# Reading side-chain replacements in a minibinder for Xaa-Pro dipeptidase

The target is a bacterial Xaa-Pro dipeptidase.

Target sequence: MLLNRKRLNSIMKQNGLPVLISAKPENAIYLTSYHTMGSRTIKERLTYVIYFGNEGVEPIVICPSVDVRHMRELSWIPENNIMPFTEFKTGNDHGLITDKFGFIADQIRASGFDAGKIGIETSFLSEGLLDSFRQVLPKAEFVDCNKIIKSARAVKTPEEIVRLKEACRITEEGCKVLIEYAKKGALEDEASAHAKAVSMLNGAETIGFCAVGSSYRSAFVHNNPRHEPIREGTVFRFDYGALYEGYWGDLARTFVISRYSQEQRKYHDAIRAAQEAGLSSVKPGVTANDVYMAAVTAGRKYDPDLRREHVGHGLGLEVHEEPILRLGSDQVIESGMVMCVEVGKYIPDIGGFQIEDTILVTDTGIEIFDTLPKDILI

Starting binder sequence: PKTKNALADIKLMFEIAADKSAPQYSTDSDVSSDEIIRDTIKYGVKEGFELEELSKMAGKTVEELDELVK

The predicted pose of the binder on its target:
């Protein structure tokens, strides 16, 4: 089960929220444990989940009829709570829901929650969908639940950790190929193609981002790999992520091939010192601000002007999740969080410098998922 | 207390909040501009900045900042 049920129920109770309706694909995957690339990418036929904050009440799923058998195979939700709908009547639609909003409303009314707070994903749903819910549940006070679900997702379940570790392993195998081909002086796009192939053969569903650049191109944060050689003495940077069973890997490294300048070493030392100090500061009970300050303070010993929007983020079904490791955030780091700790500086005419690890927060510190080298020279 | 780094960090965070629609540094987390501003104000006050100073840096009135930190 991907869902951290105890945590979500606790957060819902703290917010006086007895029920929510979720349709955002990543949240529906989280609540049901049902993931396919189709369910993530096809947005005109959403899966709806009625989720009750009371452990004695099981969720109700309203899914496209084409998905119902597959969802019943993969989901932890009781088979009788997984309800197929169709947008069209075909004459063979026995037992299918043809009025999904009416059905959802009927379930909420039957549970006694139609005249109070109902969570809904207001930042995801269109105004038309919001109006449909308001029409069928006119007594409800709809409140945004995006933040509540994200807070629950921040602390990973054992199954989520297994998937995230595998996503990181698959991503790391691609990164090893990027390093191998860079040492041979391959083209950026050639090295990238080989990395993607290895990650796909190792079980990736897709490669979500592949920012690879040499020389001045390394300073473009999201540089698409070009048909340009990776040259000795220039900065080589990658930021690379594969998707595995719905979960992201996210790793970055910076190298210089064969030889480096004092200026290149200065900036590399700064971001490495910052990133390693950030890692060392992470433990249960510190704040996101504490990690941010530890990282930038250490890096500033080498580069006094080092500063960042953040020095890391949560990772899961989305590439950026809670916590965000930024200035002034009081968000407390908790055991079971999975996050990226990253520091970067992108300097026109010199290069882009970035180091990123994926970690699990343990009861006493961290577990680093990758083993990629951090020394400047390859 | 009001170091050069604290001042520069505060200014950067207000600039990021103002330029939310054109992200340059990372793909978006769900951190809103208001949340960034609120946290930056809290940090700035802890570092010894007056609310009036923070108001000028943020390009907002003191009343707007007071409303955000409620």

Every structure and outcome here comes from computational prediction, not from measurement.

## The binder's helices and their connecting loop

What happens with Ile10 to Leu, Asp39 to Val and Tyr43 to Trp? In the starting binder, our first parent, Ile10 on helix 1 grazes target Leu327. On helix 2, Tyr43 rests against that leucine, while Asp39 forms a salt bridge with target Arg326 and touches Gly328.

The modelled interface deteriorates sharply, leaving no reliable placement for the binder. Valine cannot supply a charge to pair with arginine, a plausible cause, though the bulkier tryptophan could also contribute.

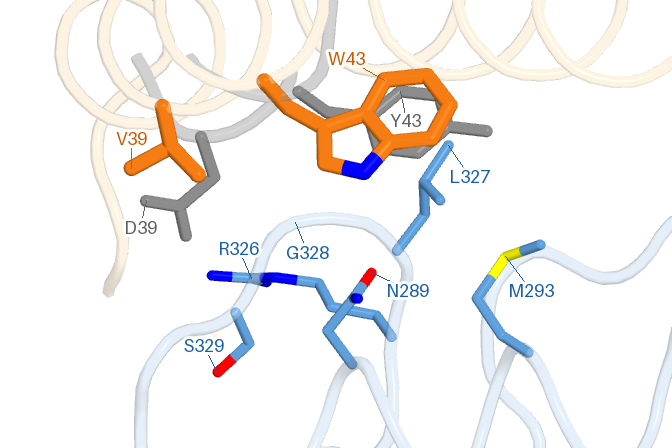
Asp39 to Val and Tyr43 to Trp near target Arg326, Leu327 and Gly328, with old side chains gray, new ones orange and target residues blue. These views use one predicted model apiece and draw its polar contacts as dashes; the text goes by what most predictions agree on, which may be fewer bonds.

How does the parent respond to Asp9 to Tyr and Asp39 to Glu? Asp9, on helix 1, makes salt bridges with target Arg300 and Arg307, much as Asp39 does with target Arg326.

This design fares far worse, and its position on the target is uncertain. Tyrosine removes a negative charge, while glutamate keeps one but extends its reach. Either could upset a pairing with arginine.

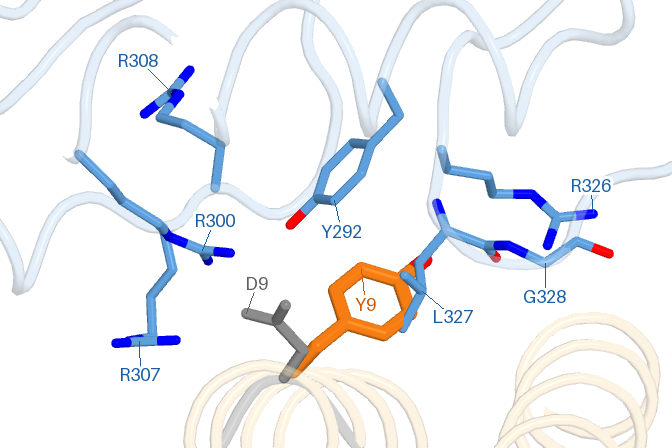
Asp9 to Tyr, laid onto the parent's pose, near target Tyr292, Arg300 and Arg307.

What about Asn5 to His, Ile16 to Val and Asp28 to Glu? On helix 1, Asn5 touches target Arg300 and hydrogen-bonds to Arg307, and Ile16 lies against target Glu309. Asp28, in the loop, brushes target His320.

The result is a large deterioration. His5 still touches target Arg300 but loses the hydrogen bond, Val16 retains its partner, and Glu28 gains a backbone hydrogen bond with target His320. Binder Met13 also leaves target Tyr292. The missing hydrogen bond or the smaller residue at position 16 may be responsible.

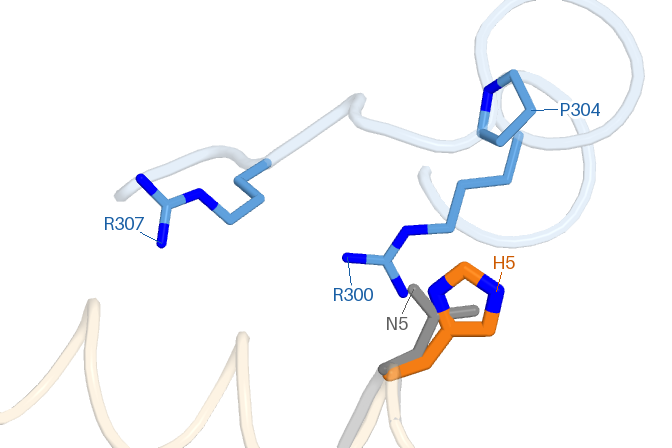
Asn5 to His beside target Arg300, Pro304 and Arg307.

What follows from Asp9 to Ala, Ser29 to Gly and Glu35 to Val? Asp9 pairs with target Arg300 and Arg307, and the loop's Ser29 skims target His320 and Ile324. Glu35, on helix 2, forms salt bridges with target Lys147 and Arg326.

The modelled interface deteriorates severely, and no dependable pose emerges. Removing acids from both helices probably spoils their match to the target's positive charges, and glycine may loosen the loop.

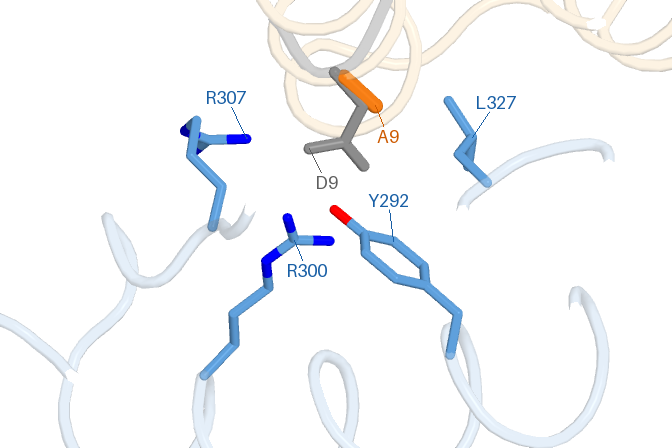
Asp9 to Ala, superimposed on the parent's pose, near target Arg300, Arg307 and Leu327.

How does helix 1 take Ala8 to Val and Ile16 to Arg? Ala8 sits against target Arg307, and Ile16 against target Glu309.

The design falls far below the parent. Both contacts survive, and Arg16 even adds a salt bridge to target Glu309, while binder Met13 loses target Tyr292. These contacts do not readily explain so large a decline, but they show that a new salt bridge guarantees nothing.

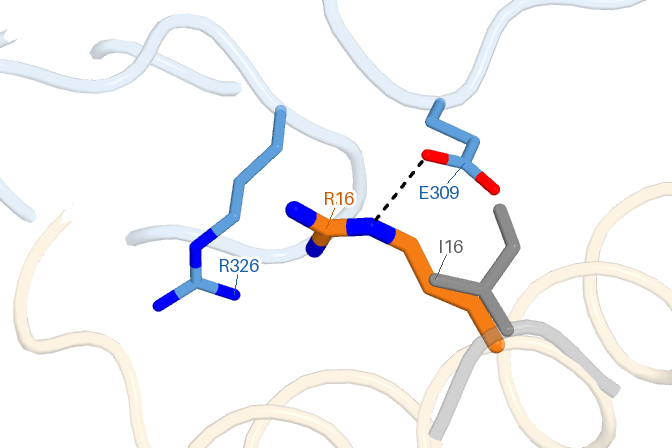
Ile16 to Arg with target Glu309 and Arg326.

What do Leu12 to Val and Gln24 to Val do? Leu12, on helix 1, leans on target Arg307, whereas Gln24, in the loop, has no consistent target partner.

Here the modelled interface deteriorates. Val12 still meets target Arg307 and Val24 remains unengaged, so the contacts offer no clear cause. Valine is shorter than leucine and less comfortable in a helix, which may matter.

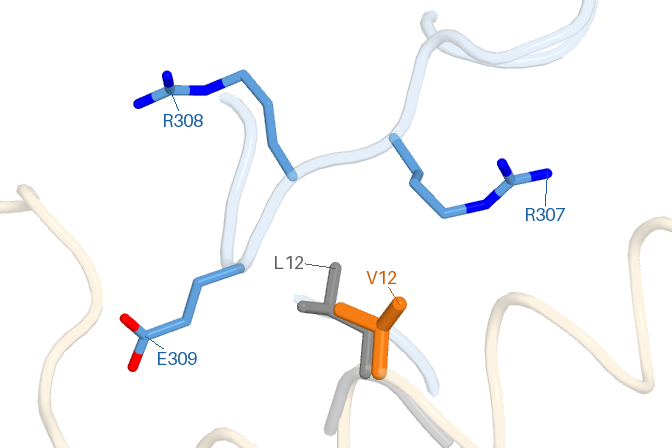
Leu12 to Val near target Arg307, Arg308 and Glu309.

Where do Asp9 to Glu and Tyr43 to Leu lead? The parent's aspartate pairs with target Arg300 and Arg307, and its tyrosine covers target Leu327.

They bring a steep deterioration, with no trustworthy arrangement of the complex. Because the charge is preserved, the likely explanations concern shape: position 9 may need the shorter acid, or position 43 a broad aromatic ring.

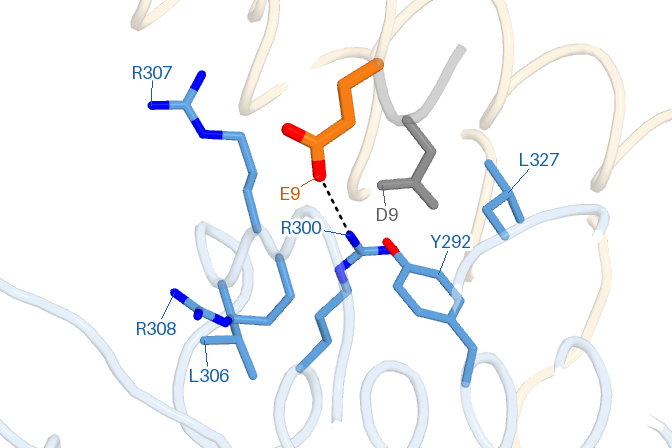
Asp9 to Glu among target Tyr292, Arg300, Arg307 and Leu327.

How do Ala8 to Trp and Tyr25 to Gln compare with the parent? Ala8 contacts target Arg307, while the loop's Tyr25 only just reaches target Arg308 and Glu309.

The modelled interface gets worse. Trp8 lies against target Arg307 without finding another partner, and Gln25 makes no lasting contact. The extra bulk may be unhelpful, or the tyrosine may contribute more than its light touch suggests.

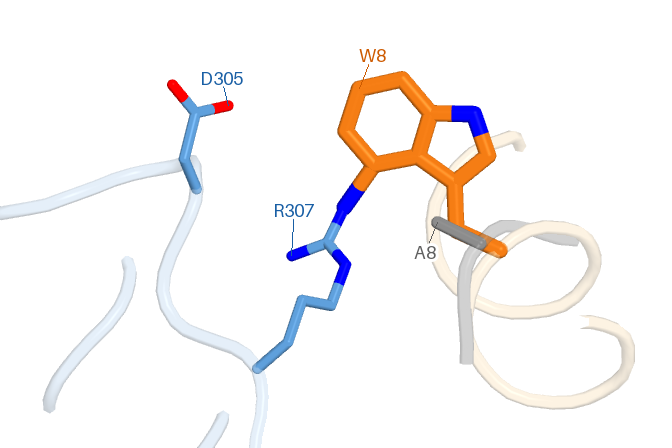
Ala8 to Trp beside target Asp305 and Arg307.

What comes of Asp9 to Leu, Leu12 to Val and Glu35 to Leu? Asp9 pairs with target Arg300 and Arg307, Leu12 touches the latter, and Glu35 pairs with target Lys147 and Arg326.

Deterioration is severe, and the binder cannot be placed with confidence. Leucine roughly matches these acids in size but cannot form their salt bridges, which suggests that filling the space is not enough.

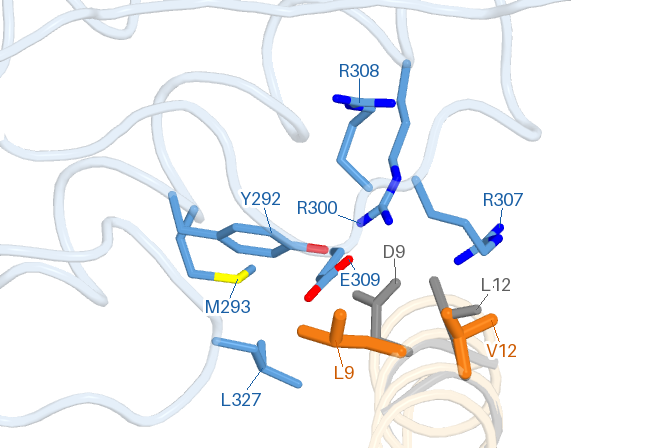
Asp9 to Leu and Leu12 to Val, laid onto the parent's pose, near target Arg300, Arg307 and Glu309.

And Asp9 to Ser with Met13 to Ala? Asp9 faces target Arg300 and Arg307, while Met13, a helical turn along, nestles against target Tyr292, Glu309 and Leu327.

The modelled interface deteriorates greatly, with no convincing pose. Serine can hydrogen-bond but has no charge, and alanine gives up most of methionine's packing surface. Either loss could account for the result.

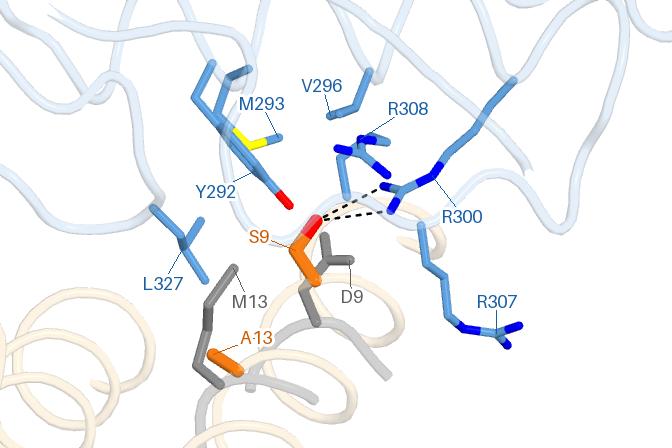
Asp9 to Ser and Met13 to Ala near target Tyr292, Arg300, Arg307 and Leu327.

## Around target Arg326 and Arg300

What is the effect of Asp28 to Phe and Val31 to Ile? In the loop, Asp28 makes only glancing contact with target His320, and Val31 rests on target Ile324 and Arg326.

The modelled interface improves, and this design becomes the parent. Phe28 lies against target Glu309, His310 and Arg326, while Ile31 keeps valine's partners. Binder Tyr25 settles onto target Glu309, and binder Thr27 onto target Ile324.

Helix 1 gives something up: Asp9 loses its salt bridge to target Arg307, Leu12 leaves that arginine, and Met13 leaves target Tyr292. Those contacts therefore appear dispensable here. Broader loop packing probably outweighs them, although neither replacement is tested alone.

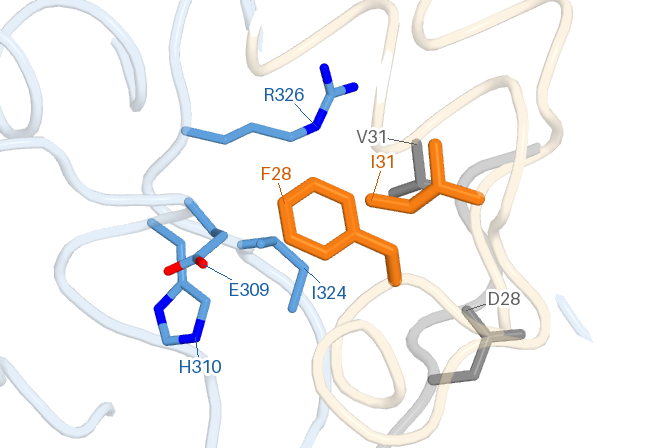
Asp28 to Phe and Val31 to Ile, with the old binder laid onto the new pose, near target Glu309, His310, Ile324 and Arg326.

How does this parent handle Asp30 to Gln and Asp39 to His? The loop's Asp30 forms a salt bridge with target Lys150 but lies near the like-charged Glu318. Binder Asp39 pairs with target Arg326 and touches Gly328.

A large deterioration follows. Gln30 hydrogen-bonds to target Lys150 and Glu318. His39 hydrogen-bonds to target Arg326 and Asp330, and lies along Gly328, Ser329 and Asp330. Both positions lose their salt bridges, however, and the new hydrogen bonds seem to be poor substitutes.

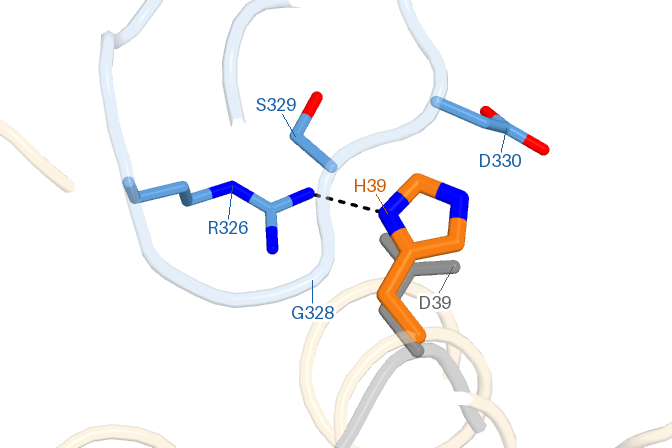
Asp39 to His beside target Arg326, Gly328, Ser329 and Asp330.

What if the replacements are Ile31 to Val and Asp39 to Asn? Ile31 contacts target Ile324 and Arg326, the same arginine that pairs with binder Asp39.

The modelled interface deteriorates markedly. Asn39 keeps target Gly328 but has no salt bridge, and Val31 scarcely reaches target Arg326. Binder Thr27 loses its packing against target His310, His320 and Ile324. Meanwhile Asp9 regains target Arg307, Met13 regains target Tyr292, and Phe28 reaches target His320. Asparagine closely resembles aspartate in shape, so the missing charge is one suspect, and the shifted loop is another.

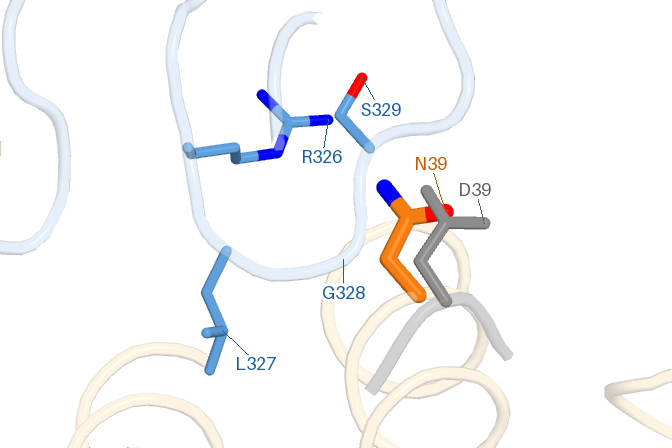
Asp39 to Asn near target Arg326, Leu327, Gly328 and Ser329.

How do Asp9 to Gln and Ile16 to Asn play out? In this parent, Asp9 pairs with target Arg300 and touches Leu327, while Ile16 meets target Glu309.

The design is far worse and yields no reliable pose. An uncharged amide cannot reproduce the salt bridge, and asparagine may pack less well than isoleucine. The result fits a preference for aspartate at position 9 without isolating it.

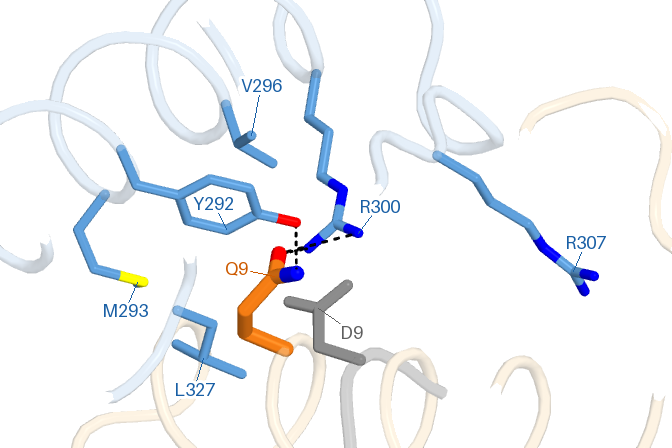
Asp9 to Gln near target Arg300, Arg307 and Leu327.

## The loop beside target His320

What do Ser26 to Glu and Ser29 to Lys bring? Both sit in the binder's loop, where Ser26 brushes target His320 and Ser29 now has no persistent target contact.

They improve the modelled interface, and both pass into the new parent. The contacts do not explain why: Glu26 still only grazes target His320, and Lys29 lies near target Lys150, a like charge. An effect on the loop's shape is possible.

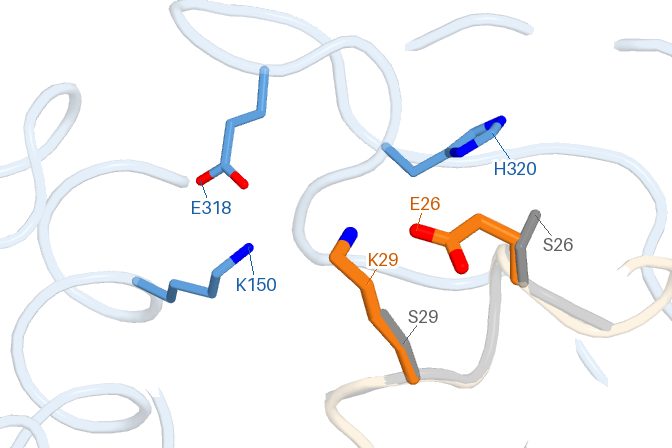
Ser29 to Lys and Ser26 to Glu with target Lys150, Glu318 and His320.

What results from Met13 to Gln, Thr27 to Val and Glu47 to Gln? Met13 touches target Glu309 and Leu327. Thr27 hydrogen-bonds to target His310 and sits against it, His320 and Ile324. Binder Glu47, on helix 2, has no regular target partner.

The modelled interface improves, and these replacements are kept. Gln13 hydrogen-bonds to the backbone of target Glu309 while retaining Leu327. Val27 gives up threonine's hydrogen bond but keeps its packing and adds target His313. Gln47 stays unengaged, and binder Leu12 gains target Arg308. Exchanging a hydroxyl for a methyl may suit the histidine-lined surface, though the new backbone bond or the altered net charge could equally help.

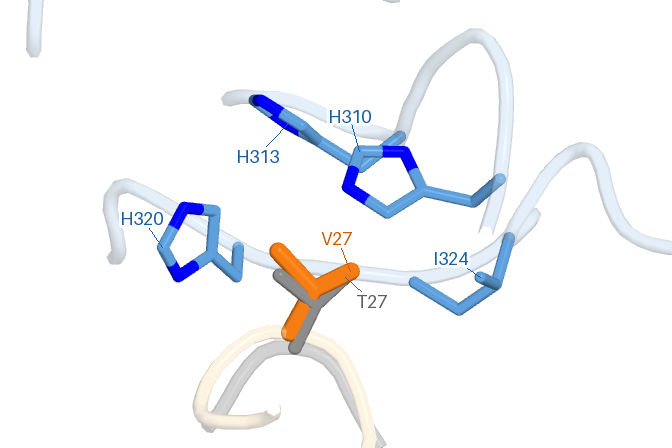
Thr27 to Val among target His310, His313, His320 and Ile324.

## The whole interface

That last design is the best overall, with a confidently predicted interface far better than the starting one. It carries Met13 to Gln, Ser26 to Glu, Thr27 to Val, Asp28 to Phe, Ser29 to Lys, Val31 to Ile and Glu47 to Gln.

Final binder sequence: PKTKNALADIKLQFEIAADKSAPQYEVFKDISSDEIIRDTIKYGVKQGFELEELSKMAGKTVEELDELVK

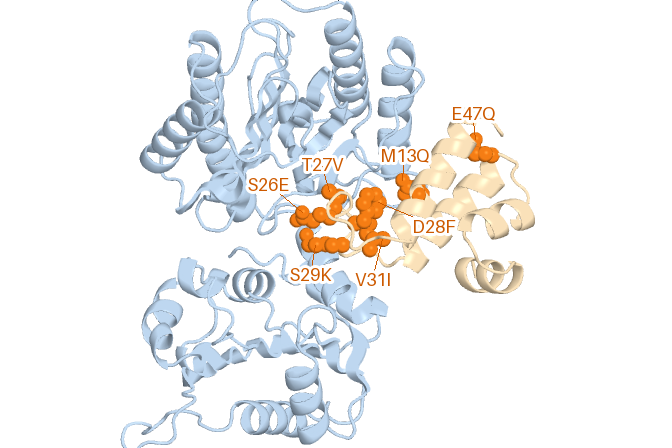
The final complex, with the target pale blue, the binder pale orange and side chains that differ from the start as orange spheres.

The predictions favor binder acids facing the target's positive charges: Asp9 with target Arg300, Asp30 with target Lys150, Glu35 with target Lys147 and Arg326, and Asp39 with that same arginine. Every design replacing one of these deteriorates greatly, even when aspartate becomes glutamate, although other replacements always come along.

In the loop, they favor nonpolar packing: compact Val27 against the target's histidines, aromatic Phe28 against target Glu309, His310 and Arg326, and branched Ile31 against target Ile324. On the helices, the best design offers hydrogen-bonding amides at positions 5 and 13, and retains Ala8, Leu12, Ile16 and Tyr43 for packing.

The predictions discourage enlarging Ala8, shortening Leu12 or Ile16 and, above all, trading the binder's paired acids for neutral side chains, even ones that make more contacts.